The starting design is a helical minibinder of 86 residues, modelled against a bacterial VapC family toxin from a type II toxin-antitoxin system.

Target sequence: MCQEPEFLHGSGLRCSAGGFQRVHVKYLLDTNAWVGFFEGRDGFGRHARQKMEEQPASCGISLASVWEAAIKVGLGKLKLAYDLEKDLPRLVERNGFHFLGLELGDAAAVQALEQIHRDPFDRIQVCQARRLGSTVLSSDPVFEKYGLKRIW

Starting binder sequence: MPKLTPSEVVRRLRREAEQARYVVVFFRMILLEAVEAGALEGILEKPETRAVLERLRARIKDERDKRAFERGARLALELARRMAAQ

The predicted pose of the binder on its target:
């Protein structure tokens, strides 16, 4: 019987009463997607919002995205209505989404990733999305330049 | 008659509440689960709810905006009660 926390790692696996089970992360949410969703912001992608509403169990939030958000909050570039450590885990759980940890393989794959742009948080998420076969929910067309499907 | 869904509640809160981003977070963190669990009665008296409301309120600087948040939270509760009753 597995006793580990629900969002242990970024492998697409999580512990349950029956042991490890695969979590099928069909949609990888960028920072703007999950921030906009949890705060009900206007103008964030209608199609992305629909997927998050209809298929929340297929939605994953990378810890790379949380790290990016934390940096932006610290710089005053992003204001959140909630605390990333105290509140975000409850928001994610209550809305049926999953966290994705970082795998060594995702981080290392960045060394061979095409030099299309410089954003390190986007670049590791490209590698995560490729490994998981995920569609990215993002307003940024750069993900399509890496050959990923994108919805907004 | 279409049901009042979480999406429609969020849409209405964005339109009607001045501190909507905080009010929507309160709805998604506390009220939505309480609706699904049939546990809205006494929700505002629960320590966990009060702690969340205090943290949200504390992030708002202006006293006028804090009062607007409190009005929005009451609207969110009203809408949650309507969801629970359908």
């Amino acid at each position: 019987m597995c006793q580990e926390p629900e969002f242990l790692h970024g492998s697409g696996l999580r512990c349950s009463a029956g042991g490890f089970q695969r979590v099928h992360v069909k949609y990888l949410l960028d920072t703007n997607a999950w921030v906009g969703f949890f705060e009900g912001r206007d103008g964030f992608g209608r199609h992305a919002r629909q997927k998050m509403e209809e298929q929340p169990a297929s939605c994953g939030i990378s810890l790379a995205s949380v790290w990016e958000a934390a940096i932006k909050v610290g710089l005053g570039k992003l204001k959140l209505a909630y605390d990333l450590e105290k509140d975000l885990p409850r928001l994610v759980e209550r809305n049926g989404f999953h966290f994705l940890g970082l795998e060594l393989g995702d981080a290392a794959a960045v060394q061979a990733l095409e030099q299309i742009h410089r954003d390190p948080f986007d670049r590791i998420q490209v590698c995560q999305a490729r490994r998981l076969g995920s569609t990215v929910l993002s307003s940024d067309p750069v993900f399509e330049k890496y050959g990923l499907k994108r919805i907004w | 008659m279409p049901k009042l869904t979480p999406s429609e509640v969020v849409r209405r809160l964005r339109r009607e509440a001045e501190q909507a981003r905080y009010v929507v977070v309160f709805f998604r963190m506390i009220l939505l689960e309480a609706v699904e669990a049939g546990a809205l009665e006494g929700i505002l008296e629960k320590p966990e709810t009060r702690a969340v409301l205090e943290r949200l309120r504390a992030r708002i600087k202006d006293e006028r905006d804090k009062r607007a948040f409190e009005r929005g939270a009451r609207l969110a509760l009203e809408l949650a009660r309507r969801m629970a009753a359908q």

All structures and changes in binding described here are computed, not measured.

The binder's second helix forms the middle of the interface. Its Val25 rests against target Glu39, Tyr82 and Leu91, and its Arg28 lies on target Phe37 and Phe38. From helix 1, Ser7 hydrogen-bonds to target Glu53 and Arg14 pairs with target Asp42. From helix 3, Arg55 pairs with target Asp87, while Arg59 hydrogen-bonds to the backbone of a target loop. All substitutions are in the binder, and each variant is compared with the parent sequence, meaning the best design so far.

Q: Would the p.Arg11Glu variant outcompete the parent sequence for the target?

A: Yes, it is predicted to. Position 11, in helix 1, makes no lasting target contact as either arginine or glutamate, and nearby Arg14 stops touching target Gly40. These contacts do not explain the gain, although reduced positive charge might help at longer range. Glu11 is carried forward.

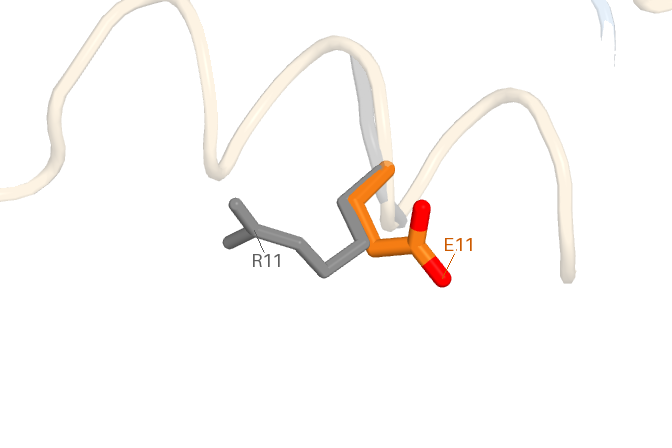
The p.Arg11Glu site, with the old side chain gray and the new one orange; target residues, blue in close-ups, are too distant to appear. Throughout, dashed lines are the polar contacts of just the one model drawn; only those that persist from model to model count as bonds in the text.

Q: Is the binder worse after p.Arg21Glu/p.Arg28Trp than the parent sequence is?

A: Yes, it is predicted to bind far worse. In the parent's helix 2, Arg21 forms a salt bridge with target Glu39, and Arg28 hydrogen-bonds to target Asn95 and the Phe37 backbone. The variant cannot be placed reliably on the target. Glutamate may repel Glu39, and rigid tryptophan may not reproduce arginine's bonds, but their effects cannot be separated here. Neither is kept.

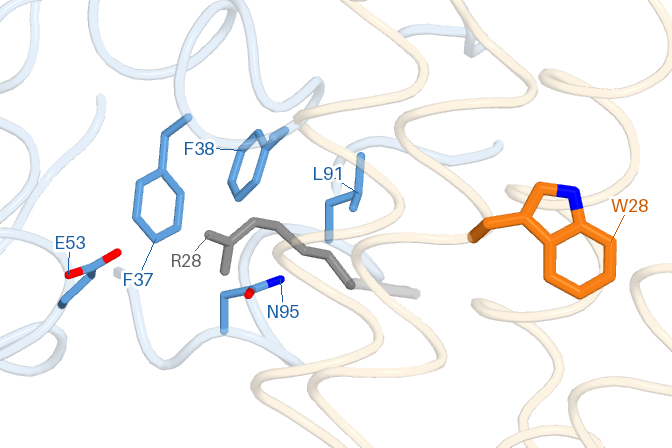
The p.Arg28Trp substitution laid onto the parent's pose, beside target Phe37, Phe38 and Asn95.

Q: Does the p.Tyr22His variant enhance binding to the target?

A: No, it greatly reduces predicted binding and is set aside. Tyr22, in helix 2, leans on target Ala81, whereas with the smaller, more polar histidine no dependable binding arrangement emerges. That modest contact does not explain so large a loss in this parent.

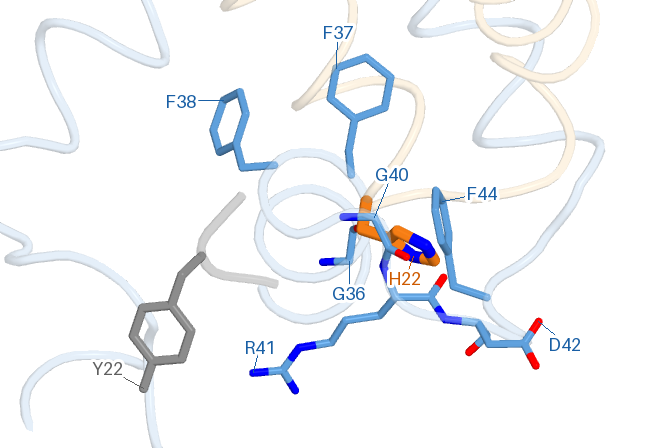
The p.Tyr22His variant overlaid on the parent's pose, with target Phe37, Phe38, Arg41 and Asp42 among the residues drawn.

Q: Could you check whether p.Val25Ala/p.Arg28Leu gives the target a stronger partner than the parent sequence?

A: The prediction is a much weaker partner, so the parent stays. Both positions lie in the middle of helix 2, and the variant's placement is uncertain. Alanine probably covers less of target Tyr82 and Leu91 than valine does, while leucine's side chain cannot hydrogen-bond to the target's Phe37 backbone. Either substitution could account for the loss.

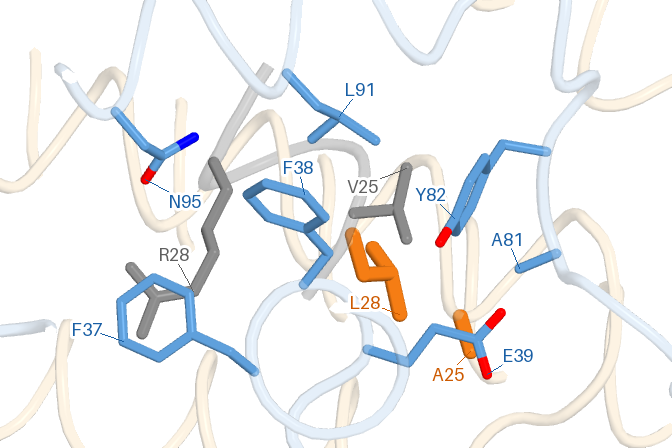
The p.Val25Ala/p.Arg28Leu variant on the parent's pose, with target Phe37, Phe38, Tyr82 and Leu91.

Q: Would you expect p.Glu36Arg to loosen the binder's hold on the target?

A: Yes, the modelled hold loosens sharply, and Glu36 stays. This helix 2 residue has no persistent target contact, and the arginine variant finds no convincing position, so contacts offer no explanation. Added positive charge may be unwelcome near a target surface bearing several arginines.

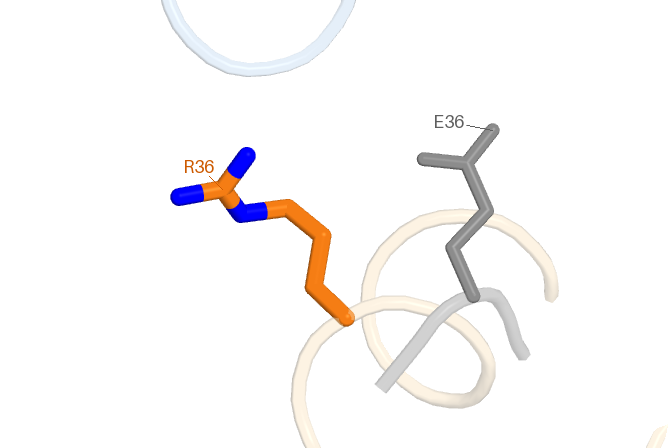
The p.Glu36Arg substitution on the parent's pose, with no target residue near enough to draw.

Q: Would p.Val25Leu/p.Arg55Tyr outcompete the parent sequence?

A: No, it is predicted to lose by a wide margin and is dropped. In the parent, Val25 sits against target Glu39, Tyr82 and Leu91, and Arg55, in helix 3, pairs with target Asp87 despite lying near target Arg90. The variant yields no trustworthy complex. Tyrosine removes the charge needed for that pairing and leucine may crowd its neighbours, but neither effect is isolated.

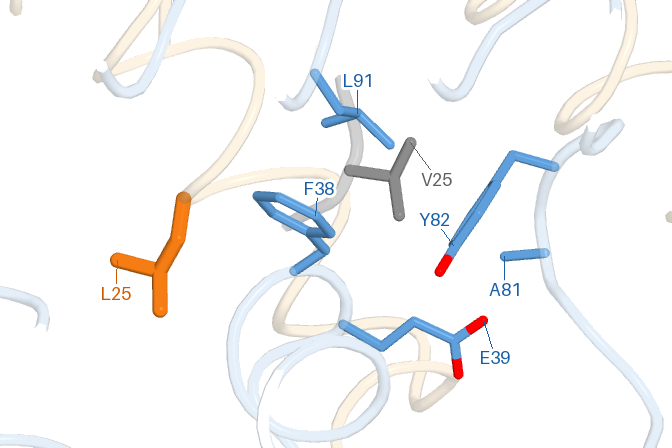
The p.Val25Leu substitution laid onto the parent's pose, among target Phe38, Glu39, Tyr82 and Leu91.

Q: Is the binder worse after p.Ala51Glu?

A: Yes, its computed binding is far worse, and the parent is unchanged. Ala51, in helix 3, has no regular contact with the target, and the variant's position is too uncertain to assign any to glutamate. The contacts leave the loss in this background unexplained.

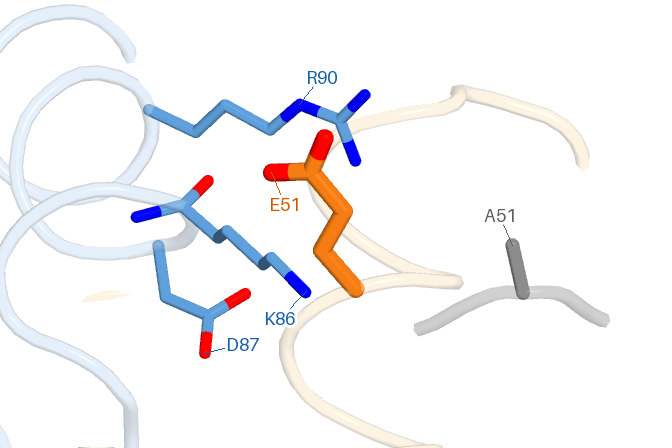
The p.Ala51Glu substitution overlaid on the parent's pose, near target Lys86, Asp87 and Arg90.

Q: Does p.Arg28His enhance binding?

A: No, predicted binding falls steeply, so Arg28 stays. Arginine lies along target Phe37 and Phe38 while hydrogen-bonding to the Phe37 backbone and Asn95. Histidine gives no reliable complex. Being shorter and mostly neutral, it probably cannot supply the same combination of reach, packing and polar bonds.

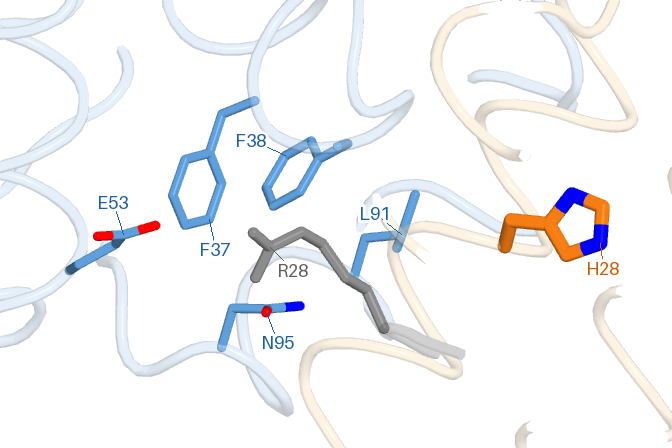
The p.Arg28His substitution on the parent's pose, with target Phe37, Phe38, Glu53 and Asn95.

Q: Could you check whether p.Arg21Lys gives the target a stronger partner?

A: It gives a far weaker one in the prediction and is not kept. Binder Arg21 lies against target Glu39 and Arg41, forming a salt bridge with the former. Lysine keeps the charge, yet the variant has no well-defined placement. This suggests that arginine's length or its flat guanidinium group matters too.

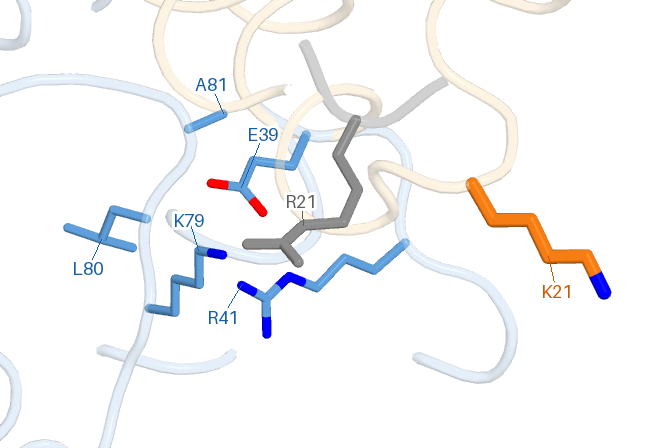
The p.Arg21Lys substitution laid onto the parent's pose, near target Glu39, Arg41 and Lys79.

Q: Would you expect p.Glu33Pro to loosen the binder's hold?

A: No, it tightens the predicted hold, and Pro33 joins Glu11 in the parent sequence. This helix 2 position gives up its salt bridge with target Arg94 but still rests against that residue. Binder Arg28 gains a salt bridge with target Glu53 and loses a hydrogen bond to Asn95. Binder Arg59 gains a bond to the target's Ala81 backbone, while binder Met29 leaves target Asp87. Proline restricts the backbone, so it may help by adjusting how the helix sits.

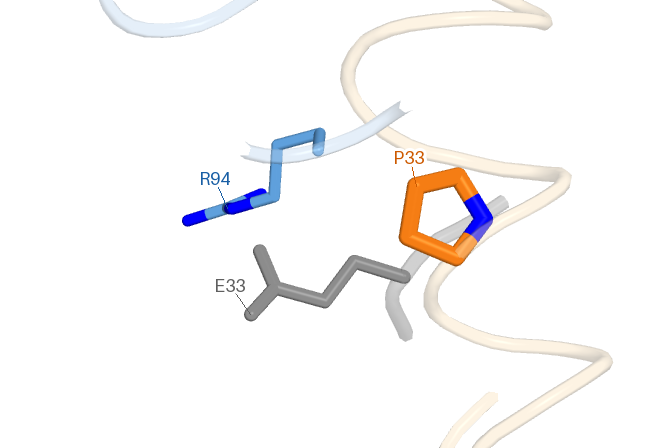
The p.Glu33Pro substitution beside target Arg94.

Q: Would the p.Arg28Ile variant outcompete the parent sequence?

A: No, it is expected to lose heavily, and Arg28 remains. Isoleucine still touches target Phe38 and keeps the backbone hydrogen bond to Asn95, but the contacts with target Phe37 and the salt bridge with Glu53 disappear. Binder Val25 also parts from target Leu91. Hydrophobic packing alone appears insufficient at position 28.

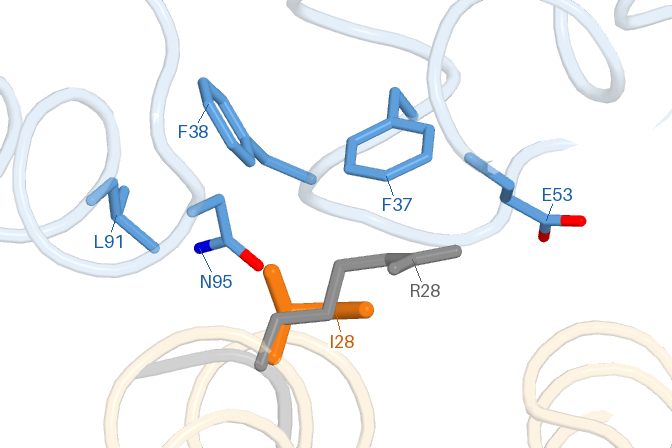
The p.Arg28Ile substitution among target Phe37, Phe38, Glu53, Leu91 and Asn95.

Q: Is the binder worse after p.Tyr22His/p.Ala51Glu than the parent sequence is?

A: No, it is predicted to bind better, and both substitutions are carried forward. His22 rests on target Ala81 as tyrosine does, and Glu51 forms a salt bridge with target Arg90, although binder Arg21 loses its bridge to target Glu39. Each substitution alone fares far worse in the earlier parent, which lacks Pro33. The new charge pair plausibly helps, but the reversal could depend on Pro33, on combining the substitutions, or on both.

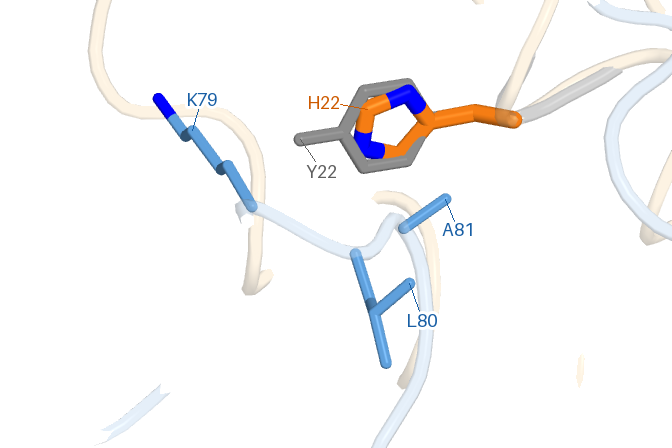
The p.Tyr22His substitution beside target Lys79, Leu80 and Ala81.

Q: Does the p.Val25Leu/p.Arg59Lys variant enhance binding?

A: No, it strongly reduces modelled binding and is discarded. Leu25 keeps valine's contacts and also reaches target Phe38 and Ala81. Lys59 touches the target loop but loses arginine's hydrogen bonds to the backbone of Leu80, Ala81 and Tyr82. Binder Arg28 loses its bridge to target Glu53, while binder Arg21 regains its bridge to Glu39. Lost loop bonds, crowding by leucine, or both could be responsible.

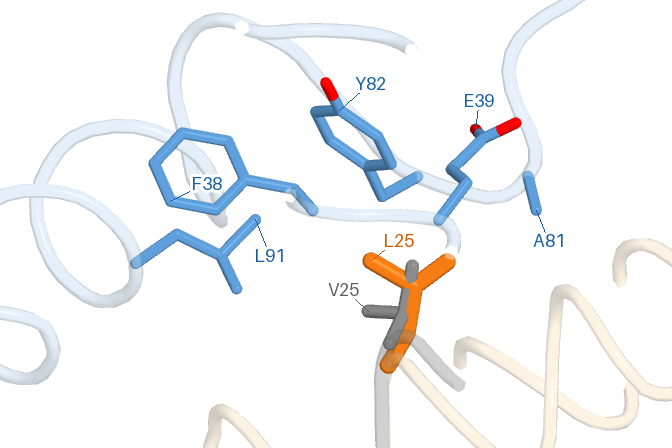
The p.Val25Leu substitution with target Phe38, Glu39, Ala81, Tyr82 and Leu91.

Q: Could you check whether p.Ser7Ala gives the target a stronger partner?

A: The predicted partner is about equivalent, so the parent keeps Ser7. Alanine only grazes target Glu53, giving up serine's hydrogen bond. Elsewhere, binder Arg28 gains contact with target Asn95, and binder Glu48 loses its packing against target Arg90. The serine bond seems either to contribute little or to be offset.

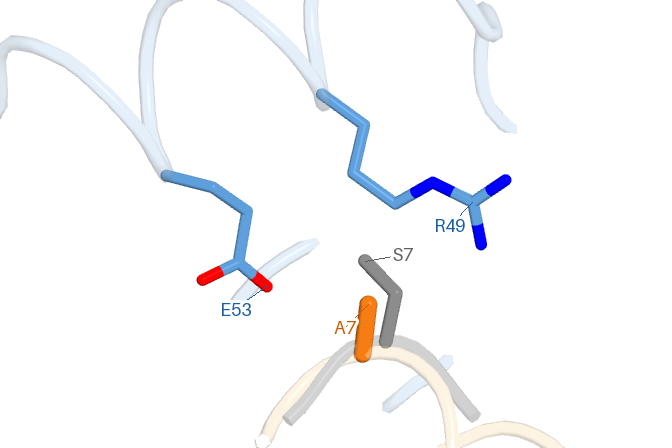
The p.Ser7Ala substitution near target Arg49 and Glu53.

Q: Would you expect p.Glu48Leu to loosen the binder's hold?

A: Yes, the computed hold loosens greatly, so Glu48 stays. From helix 3, this glutamate forms salt bridges with target Arg90 and Arg94, whereas leucine makes no sustained contact. Binder Glu51 also loses its bridge to Arg90. This basic patch of the target apparently needs an acidic partner.

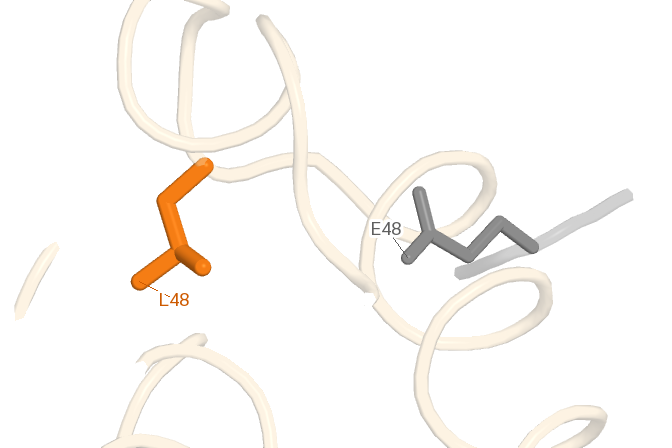
The p.Glu48Leu site, with the old binder laid onto the new pose and no target residue close enough to show.

Q: Would p.Glu48Asp/p.Arg74Ala outcompete the parent sequence?

A: Plausibly not; their predicted binding is about evenly matched, and the parent stands. Aspartate, though shorter, preserves the salt bridges with target Arg90 and Arg94 without glutamate's packing on Arg90. Position 74, in helix 4, has no stable target contact before or after. Charge therefore seems more important than length at position 48, although the aspartate is not tested alone.

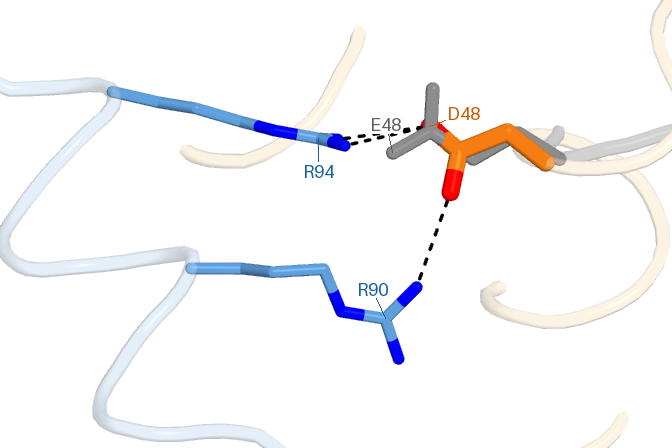
The p.Glu48Asp substitution with target Arg90 and Arg94.

Q: Is the binder worse after p.Ile30Arg/p.Leu56Lys?

A: Yes, it is predicted to bind much worse, and neither substitution is kept. Ile30, in helix 2, only brushes target Arg94, and arginine there brings like charges together. Leu56, in helix 3, lightly touches target Ala81, whereas lysine hydrogen-bonds to its backbone. Repulsion, or the loss of hydrophobic side chains that may support the binder's fold, could outweigh that bond.

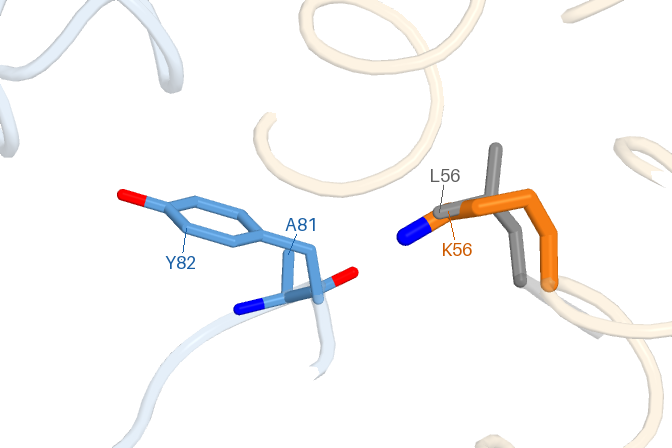
The p.Leu56Lys substitution beside target Ala81 and Tyr82.

The best design overall carries p.Arg11Glu/p.Tyr22His/p.Glu33Pro/p.Ala51Glu. It is predicted to bind far better than the starting design, and its interface is modelled with confidence.

Final binder sequence: MPKLTPSEVVERLRREAEQARHVVVFFRMILLPAVEAGALEGILEKPETREVLERLRARIKDERDKRAFERGARLALELARRMAAQ

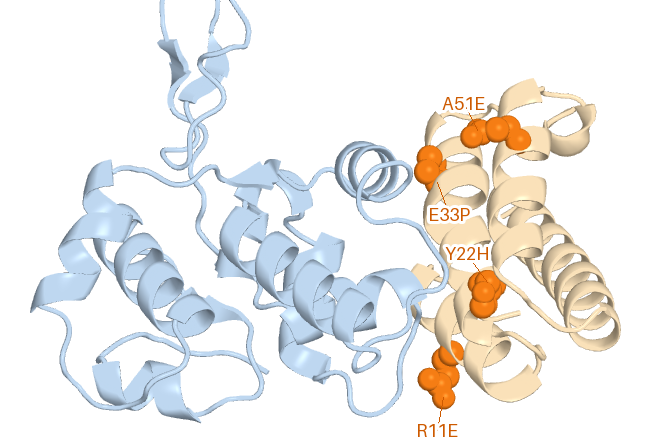
The whole final complex, with the target pale blue, the binder pale orange and the side chains that differ from the start as orange spheres.

The predictions favor a binder that lays helix 2 across the target's hydrophobic patch and surrounds it with polar contacts. Arginine is preferred at binder position 28, where it packs against target Phe37 and Phe38, bonds to backbone and pairs with Glu53. It is also preferred to lysine at position 21, beside target Glu39. A compact valine at 25, against target Tyr82 and Leu91, and an arginine at 59, bonding to the target loop, look worth keeping, although neither is varied alone.

On helix 3, the predictions favor an acidic side chain at 48, facing target Arg90 and Arg94. Glu51 and His22 are favored together in a binder carrying Pro33, but not singly in one without it. Glutamate is preferred to arginine at binder positions 11 and 36, while position 7 accepts serine or alanine. The changes to avoid are replacing Arg21 or Arg28, removing the negative charge at 48 and, less certainly, putting positive side chains in place of the binder's hydrophobic Ile30 and Leu56.